# Mutating a minibinder against a VRR-NUC domain-containing protein

Target, a VRR-NUC domain-containing protein from Acetobacteraceae: MRRNRAEDILHTSIAKYLTLAEPEGFFWTSIENRRNGRNEGGRRKERGCKAGVPDILTIYRGSVLFLEVKSLKGRLQPSQKERIPEINNAGAGVVIVKSVEDVFHALTRKIVA

Starting minibinder, 65 residues: SFEEALQKFWEKVVRKLRKGTLTKEDLEEGQKKIFETFPNLSEDDIRTVKLFVRTAKAYLEVASQ

Computed backbone of the complex, before any changes:
């Protein structure tokens, strides 16, 4: 269960930052992976949904970078620990972000690279 | 070169941000210097500089709240 108040607040702050920045040439979106009730879990798996996908997808100039939002106390869940290496092996990055500043560093590093 | 200048600009911005002294004026001045030094940049390179500055300004805005 990822839902705690500190992480929700941070995630919202990150979305506000990305919205304000309106980074032209970036595609970004939050990814919701626990929306519907208990019965939807089985249907999502049948459609190929995977637990542990990071919270935010970004794409810039063909390069994919996922952002995983964690509070200072937050820990990776087992499904996240499994998923992150799979994403890395497919050629995409995953960055753990614990502040809006972390997002600034991740984005600007990607922009100027 | 443009790439070196952009890297130096990024490093200066990060340094000032960590010290808490970064201003929107720093960002405008740095951008102006790059465009004055490199007047024949491609549209992609111009967009890169503007995107960096926009992203940094947005950070300053949310950090002030």
């Amino acid at each position: 269960m990822r839902r705690n108040r500190a992480e929700d607040i941070l995630h919202t702050s990150i979305a506000k930052y990305l919205t304000l920045a309106e980074p032209e040439g970036f595609f970004w979106t939050s990814i919701e992976n626990r929306r519907n009730g208990r019965n939807e879990g089985g249907r999502r798996k049948e459609r190929g949904c995977k637990a542990g996908v990071p919270d935010i997808l970004t794409i810039y100039r063909g390069s994919v970078l996922f952002l995983e939002v964690k509070s200072l106390k937050g820990r990776l869940q087992p499904s996240q620990k499994e998923r992150i290496p799979e994403i890395n092996n497919a050629g995409a990055g995953v960055v753990i972000v614990k502040s809006v500043e972390d997002v600034f560093h991740a984005l600007t590093r990607k922009i100027v690279a | 070169s443009f790439e070196e200048a952009l890297q130096k600009f990024w490093e200066k911005v990060v340094r000032k941000l960590r010290k808490g002294t970064l201003t929107k004026e720093d960002l405008e001045e740095g951008q102006k210097k790059i465009f004055e030094t490199f007047p024949n940049l491609s549209e992609d390179d111009i967009r890169t500089v503007k995107l960096f500055v926009r992203t940094a300004k947005a950070y300053l805005e949310v950090a002030s709240q």

The site was a largely helical surface of the target. Y17, L20 and A21 lay beside a hydrophobic stretch that included F104, L107, I111 and V112, with loop residues E22, P23, E24 and R61 and the strand residue Y60 nearby. The binder met this surface with helices 1 and 3.

All structures here were predicted, and all effects on binding were computed from those models rather than measured. Each step made one mutation in the parent, the best binder up to that point, and was compared with it.

## 1. A58L

Changing A to L at position 58 greatly reduced predicted binding. In helix 3, alanine had rested against the target's Y17, L20 and A21. Leucine lost Y17, while binder E61 and V62 lost their contacts with target L20 and Y17. The larger side chain probably propped this end of the helix away from the surface.

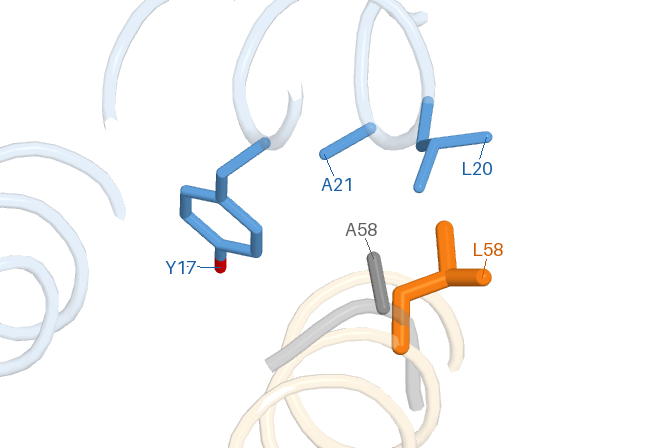
A58L beside target Y17, L20 and A21, with the old side chain gray, the new one orange and target residues blue. The close-ups each come from a single predicted structure, whose polar contacts are dashed; a bond that most other predictions lack is treated as absent in the text.

## 2. V14S

With V to S at position 14, predicted binding was essentially unchanged, and the parent was kept. This helix 1 valine had leaned on target H105, whereas serine only grazed F104 and H105. Binder D44 lost its backbone hydrogen bond to target R61, and binder T55 its contact with target T108, at little apparent cost.

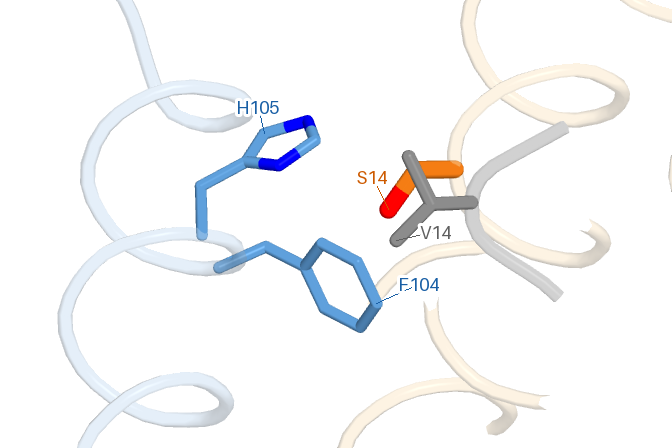
V14S near target F104 and H105.

## 3. F52H

F to H at position 52 was strongly disfavored by the calculation. Phenylalanine had packed from helix 3 against target T108 and V112, and the histidine variant could not be placed reliably on the target. A smaller, more polar ring probably suited this nonpolar contact poorly.

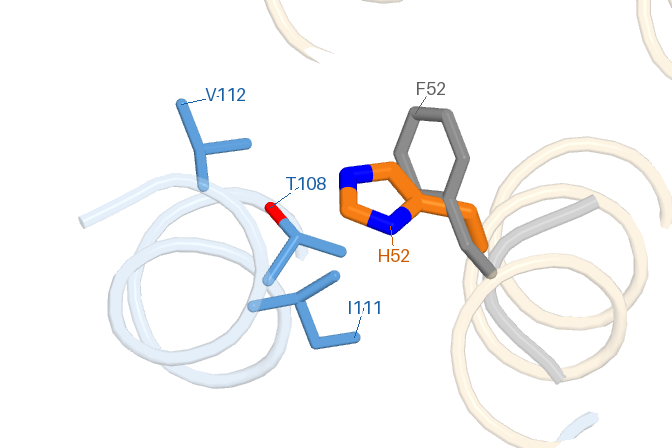
F52H with target T108, I111 and V112.

## 4. F52Y

The variant with F to Y at position 52 was predicted to bind far worse, and gave no dependable model of the complex. Tyrosine kept the ring that had met target T108 and V112 and added only a hydroxyl, which may have found neither room nor a hydrogen-bond partner.

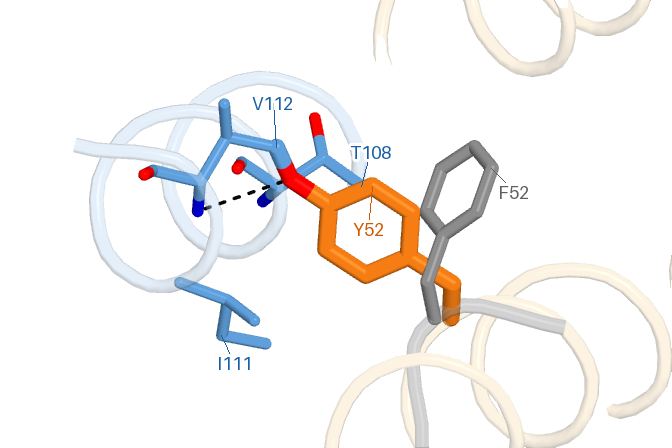
F52Y beside target T108, I111 and V112.

## 5. R47E

R to E at position 47 weakened the modelled interaction. The helix 3 arginine had sat near target R61, another positive charge, but glutamate formed no lasting contact with the target. Removing an apparent repulsion did not produce a salt bridge, and the contacts left the decline unexplained.

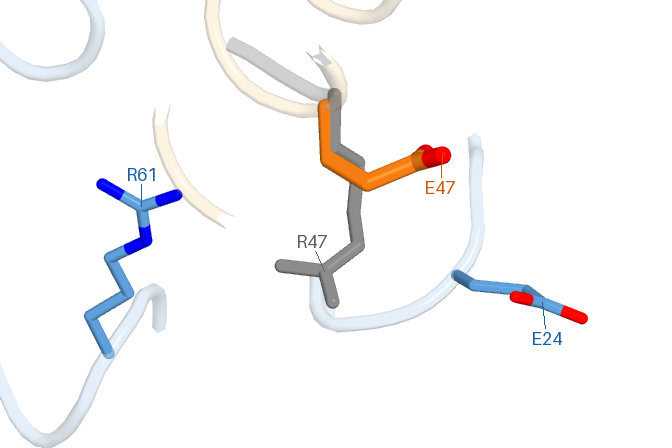
R47E near target E24 and R61.

## 6. F52D

After F to D at position 52, predicted binding fell sharply, and the binder's placement became uncertain. Short, charged aspartate was an unlikely substitute for a ring lying on target T108 and V112. Together with histidine and tyrosine, it suggested that this position needed a fully nonpolar side chain.

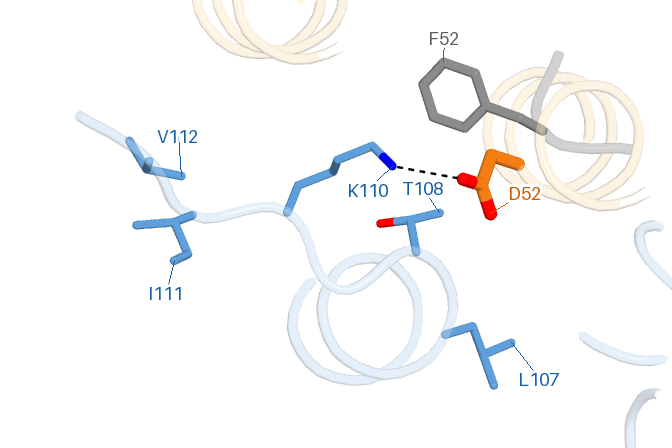
F52D among target L107, T108, K110, I111 and V112.

## 7. R54P

R to P at position 54 made the modelled interaction much weaker. Arginine had hydrogen-bonded to the backbone of target E22, and with proline no trustworthy complex emerged. Proline lacks the amide hydrogen that a helix relies on, so it probably disrupted helix 3.

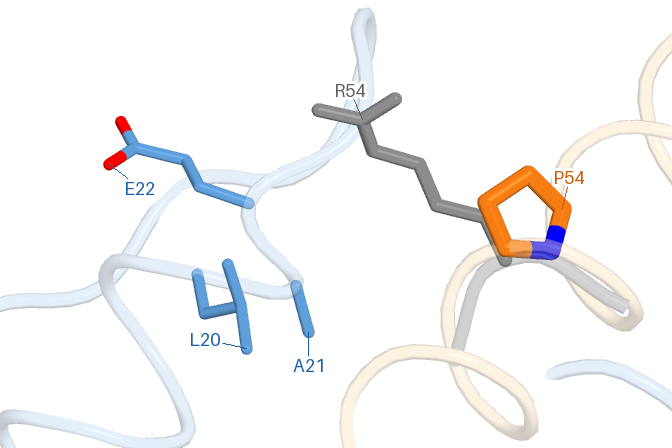
R54P beside target L20, A21 and E22.

## 8. A56V

A to V at position 56 reduced predicted binding. Both residues touched target F104 from helix 3, but with valine, binder L17, T55 and E61 lost contact with target E101, T108 and L20, respectively. Such scattered losses suggested that the branched side chain had shifted how the helices sat.

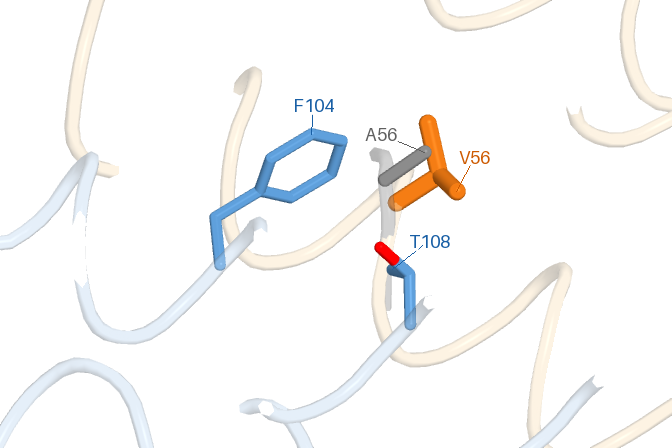
A56V with target F104 and T108.

## 9. R54E

Mutating R to E at position 54 left predicted binding about the same, so the parent stayed. Glutamate gave up the hydrogen bond to the target's E22 backbone and found no stable partner. Binder W10 gained contact with target H105, while binder D44 lost its backbone bond to target R61. The E22 bond appeared dispensable, which supported helix disruption as the explanation for proline.

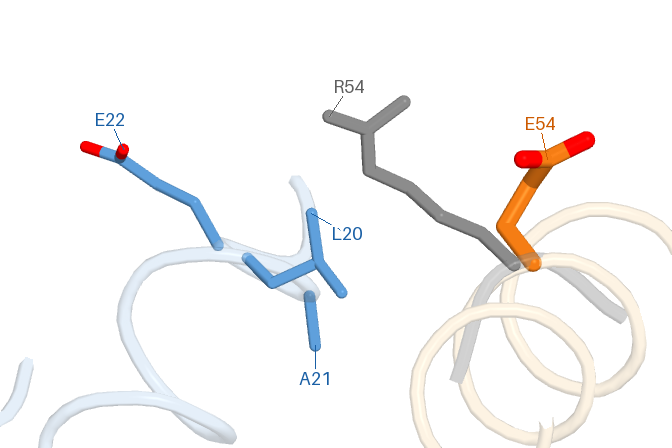
R54E near target L20, A21 and E22.

## 10. A58E

A to E at position 58 was heavily disfavored by the calculation, which found no reliable bound arrangement. Glutamate would have brought bulk and charge into alanine's close fit against target Y17, L20 and A21. Since leucine had also fared badly, limited space was the likeliest shared cause.

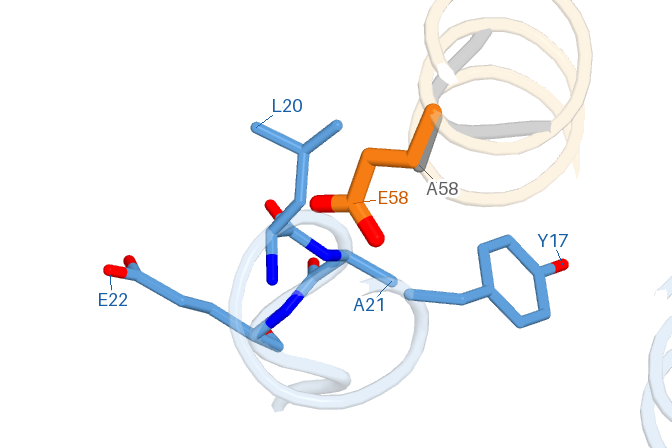
A58E laid onto the parent's pose, with target Y17, L20, A21 and E22.

## 11. R54K

R to K at position 54 made little difference to predicted binding and was not carried forward. Lysine preserved the positive charge and the hydrogen bond to the target's E22 backbone. Binder W10 reached target H105 and binder Q65 hydrogen-bonded to target K16, while binder D44 lost its backbone bond to target R61.

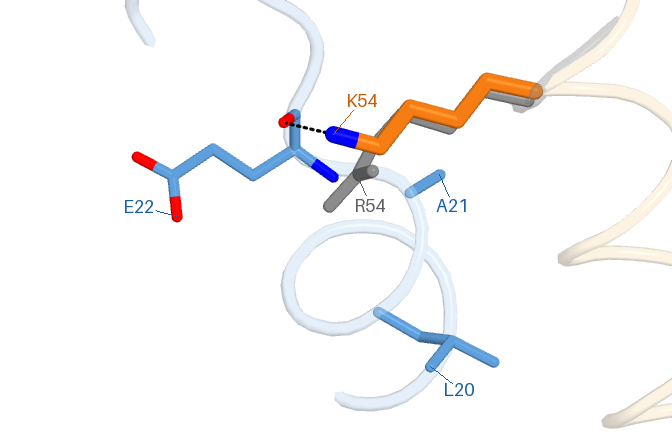
R54K alongside target L20, A21 and E22.

## 12. T55I

Changing T to I at position 55 greatly improved predicted binding, and this variant became the parent. In helix 3, threonine had touched target L107 and T108. Isoleucine kept the backbone hydrogen bond to target Y17 and lay against P23, F104 and L107. Replacing a hydroxyl with more hydrocarbon probably filled this hydrophobic patch better, outweighing the contacts lost between binder F52 and target V112, and binder A56 and target F104.

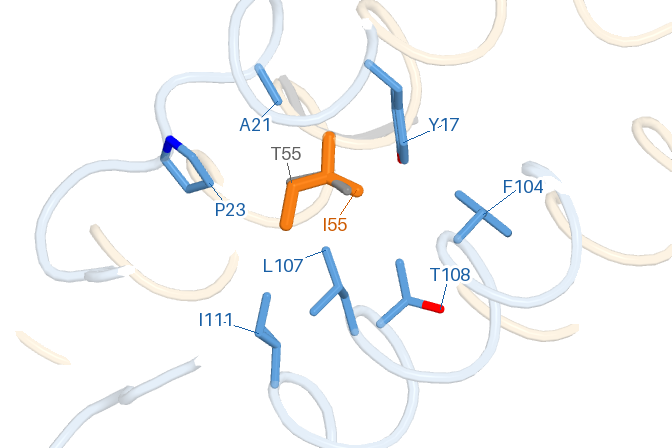
T55I among target Y17, A21, P23, F104, L107, T108 and I111.

## 13. E61Q

E to Q at position 61 left the modelled interaction much as it was, and the parent retained glutamate. Either side chain rested on target L20 from the end of helix 3, so the contact seemed not to depend on charge.

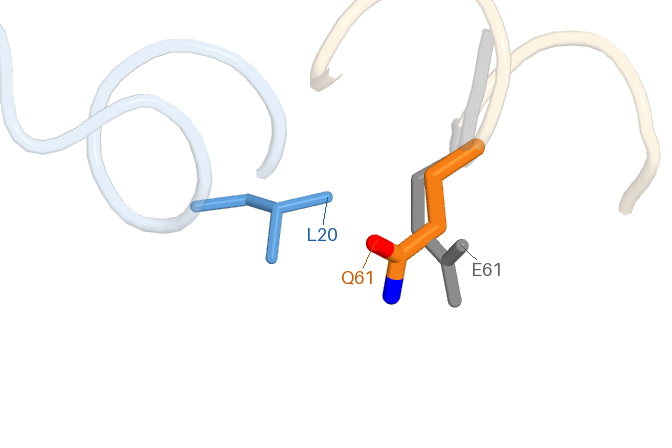
E61Q next to target L20.

## 14. I55Y

With I to Y at position 55, the design was predicted to bind worse. Tyrosine kept the backbone bond to target Y17 and the contacts with F104 and L107, and traded P23 for A21, T108 and I111. Nearby binder residues also gained contacts, but binder D44 and T48 lost their hydrogen bonds to target R61, and binder W10 left target R109. The large ring may have fitted locally at the expense of more distant interactions.

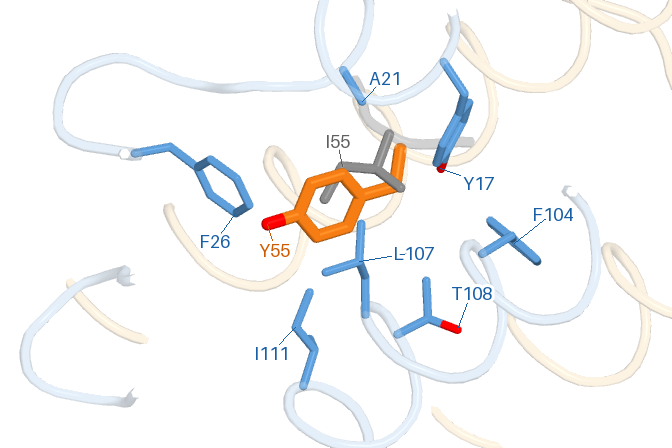
I55Y among target Y17, A21, F26, F104, L107, T108 and I111.

## 15. L51N

L to N at position 51 strengthened the modelled interaction and joined T55I in the parent. Leucine, in helix 3, had lain against target P23, Y60 and I111. Asparagine still touched P23 and I111, reached E24, and hydrogen-bonded to both Y60 and the E24 backbone. Its amide probably satisfied polar groups that leucine could only cover.

Elsewhere, binder D44 gained a salt bridge with target R61, and binder F52 and I55 reached target F104 and I111, respectively. Binder W10 lost its hydrogen bond to target T108.

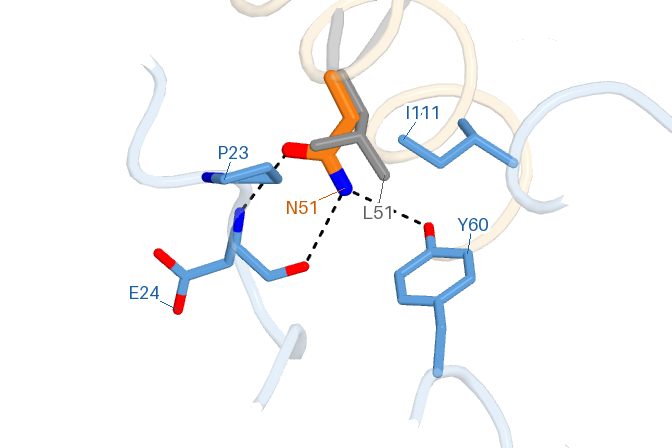
L51N with target P23, E24, Y60 and I111.

## 16. R54W

R to W at position 54 was disfavored by the calculation. Tryptophan hydrogen-bonded to the target backbone at L20 instead of E22 and settled on A21 and P23. Binder W10 regained its bond to target T108, but binder D44 lost its salt bridge, and binder N51 and F52 lost packing against target E24 and F104. Accommodating the bulky ring apparently undid much of the previous step's gain in contacts.

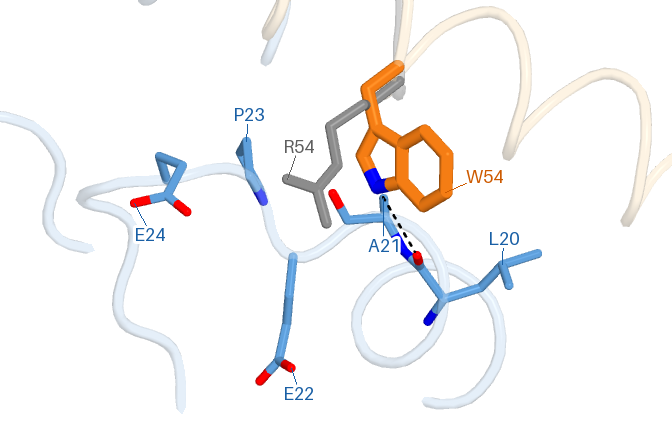
R54W beside target L20, A21, E22, P23 and E24.

## 17. E61P

Following E to P at position 61, predicted binding was much reduced, with no convincing placement of the binder. Glutamine had already replaced glutamate against target L20 without penalty, so distortion of helix 3 was a more plausible cause than the loss of charge.

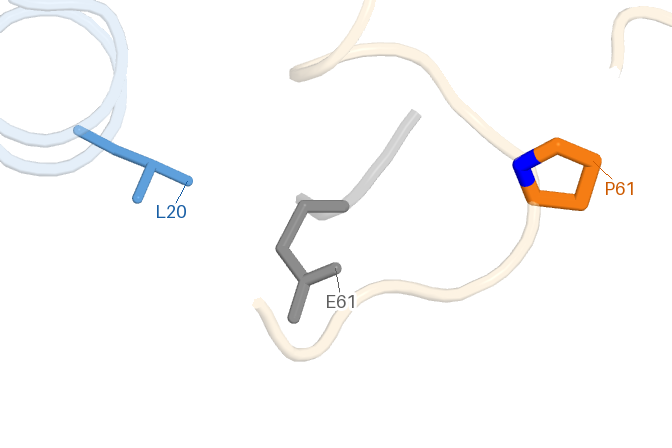
E61P laid onto the parent's pose, next to target L20.

## 18. T48L

The variant with T to L at position 48 was predicted to bind far worse. From helix 3, threonine had hydrogen-bonded to target R61 and touched I111, whereas leucine kept only I111. Binder L6 and W10 also came away from target V112, and W10 from R109, although binder Q65 gained a hydrogen bond to target K16. Leucine probably both removed a useful polar anchor and displaced helix 1.

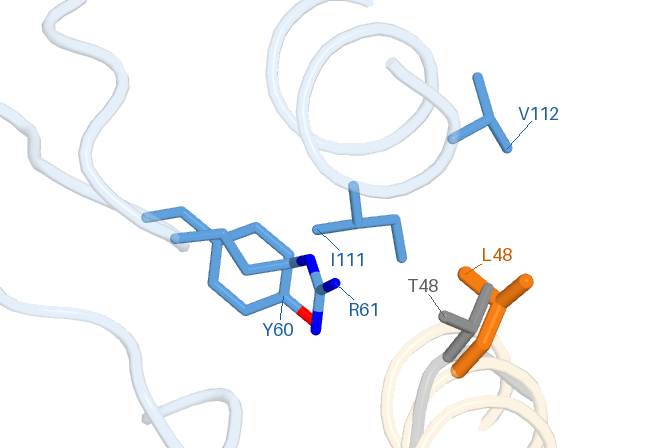
T48L near target Y60, R61, I111 and V112.

## The final design and what the target wants

The best design carried T55I and L51N and was predicted to bind far better than the start, with a confidently modelled interface.

Final sequence: SFEEALQKFWEKVVRKLRKGTLTKEDLEEGQKKIFETFPNLSEDDIRTVKNFVRIAKAYLEVASQ

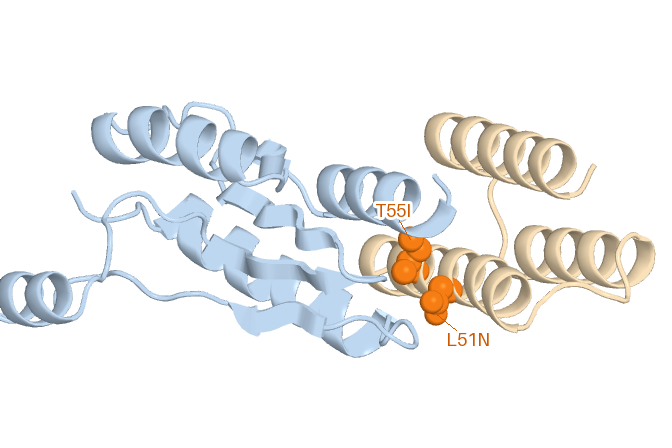
The whole final complex, with the target pale blue, the binder pale orange and the side chains that differ from the start as orange spheres.

The predictions favored an interface carried mainly by binder helix 3, with nonpolar side chains of the right size at its center. Position 55 did best with isoleucine against target P23, F104 and L107, and position 52 with phenylalanine against target T108 and V112. Binder Y59 and the helix 1 residues L6, W10 and L17 added packing, although they were never mutated.

Toward the target's loops, the calculation preferred compact hydrogen-bonding residues to leucine: asparagine at binder position 51 for target Y60 and the E24 backbone, and threonine at 48 for target R61, which also paired with binder D44. Alanine was favored at binder positions 56 and 58, where space appeared tight. The models tolerated serine at 14, lysine or glutamate at 54 and glutamine at 61, without gain.

The predictions argued against polar groups at binder position 52, larger residues at 56 and 58, bulky aromatics at 54 and 55, glutamate at 47, and proline within helix 3.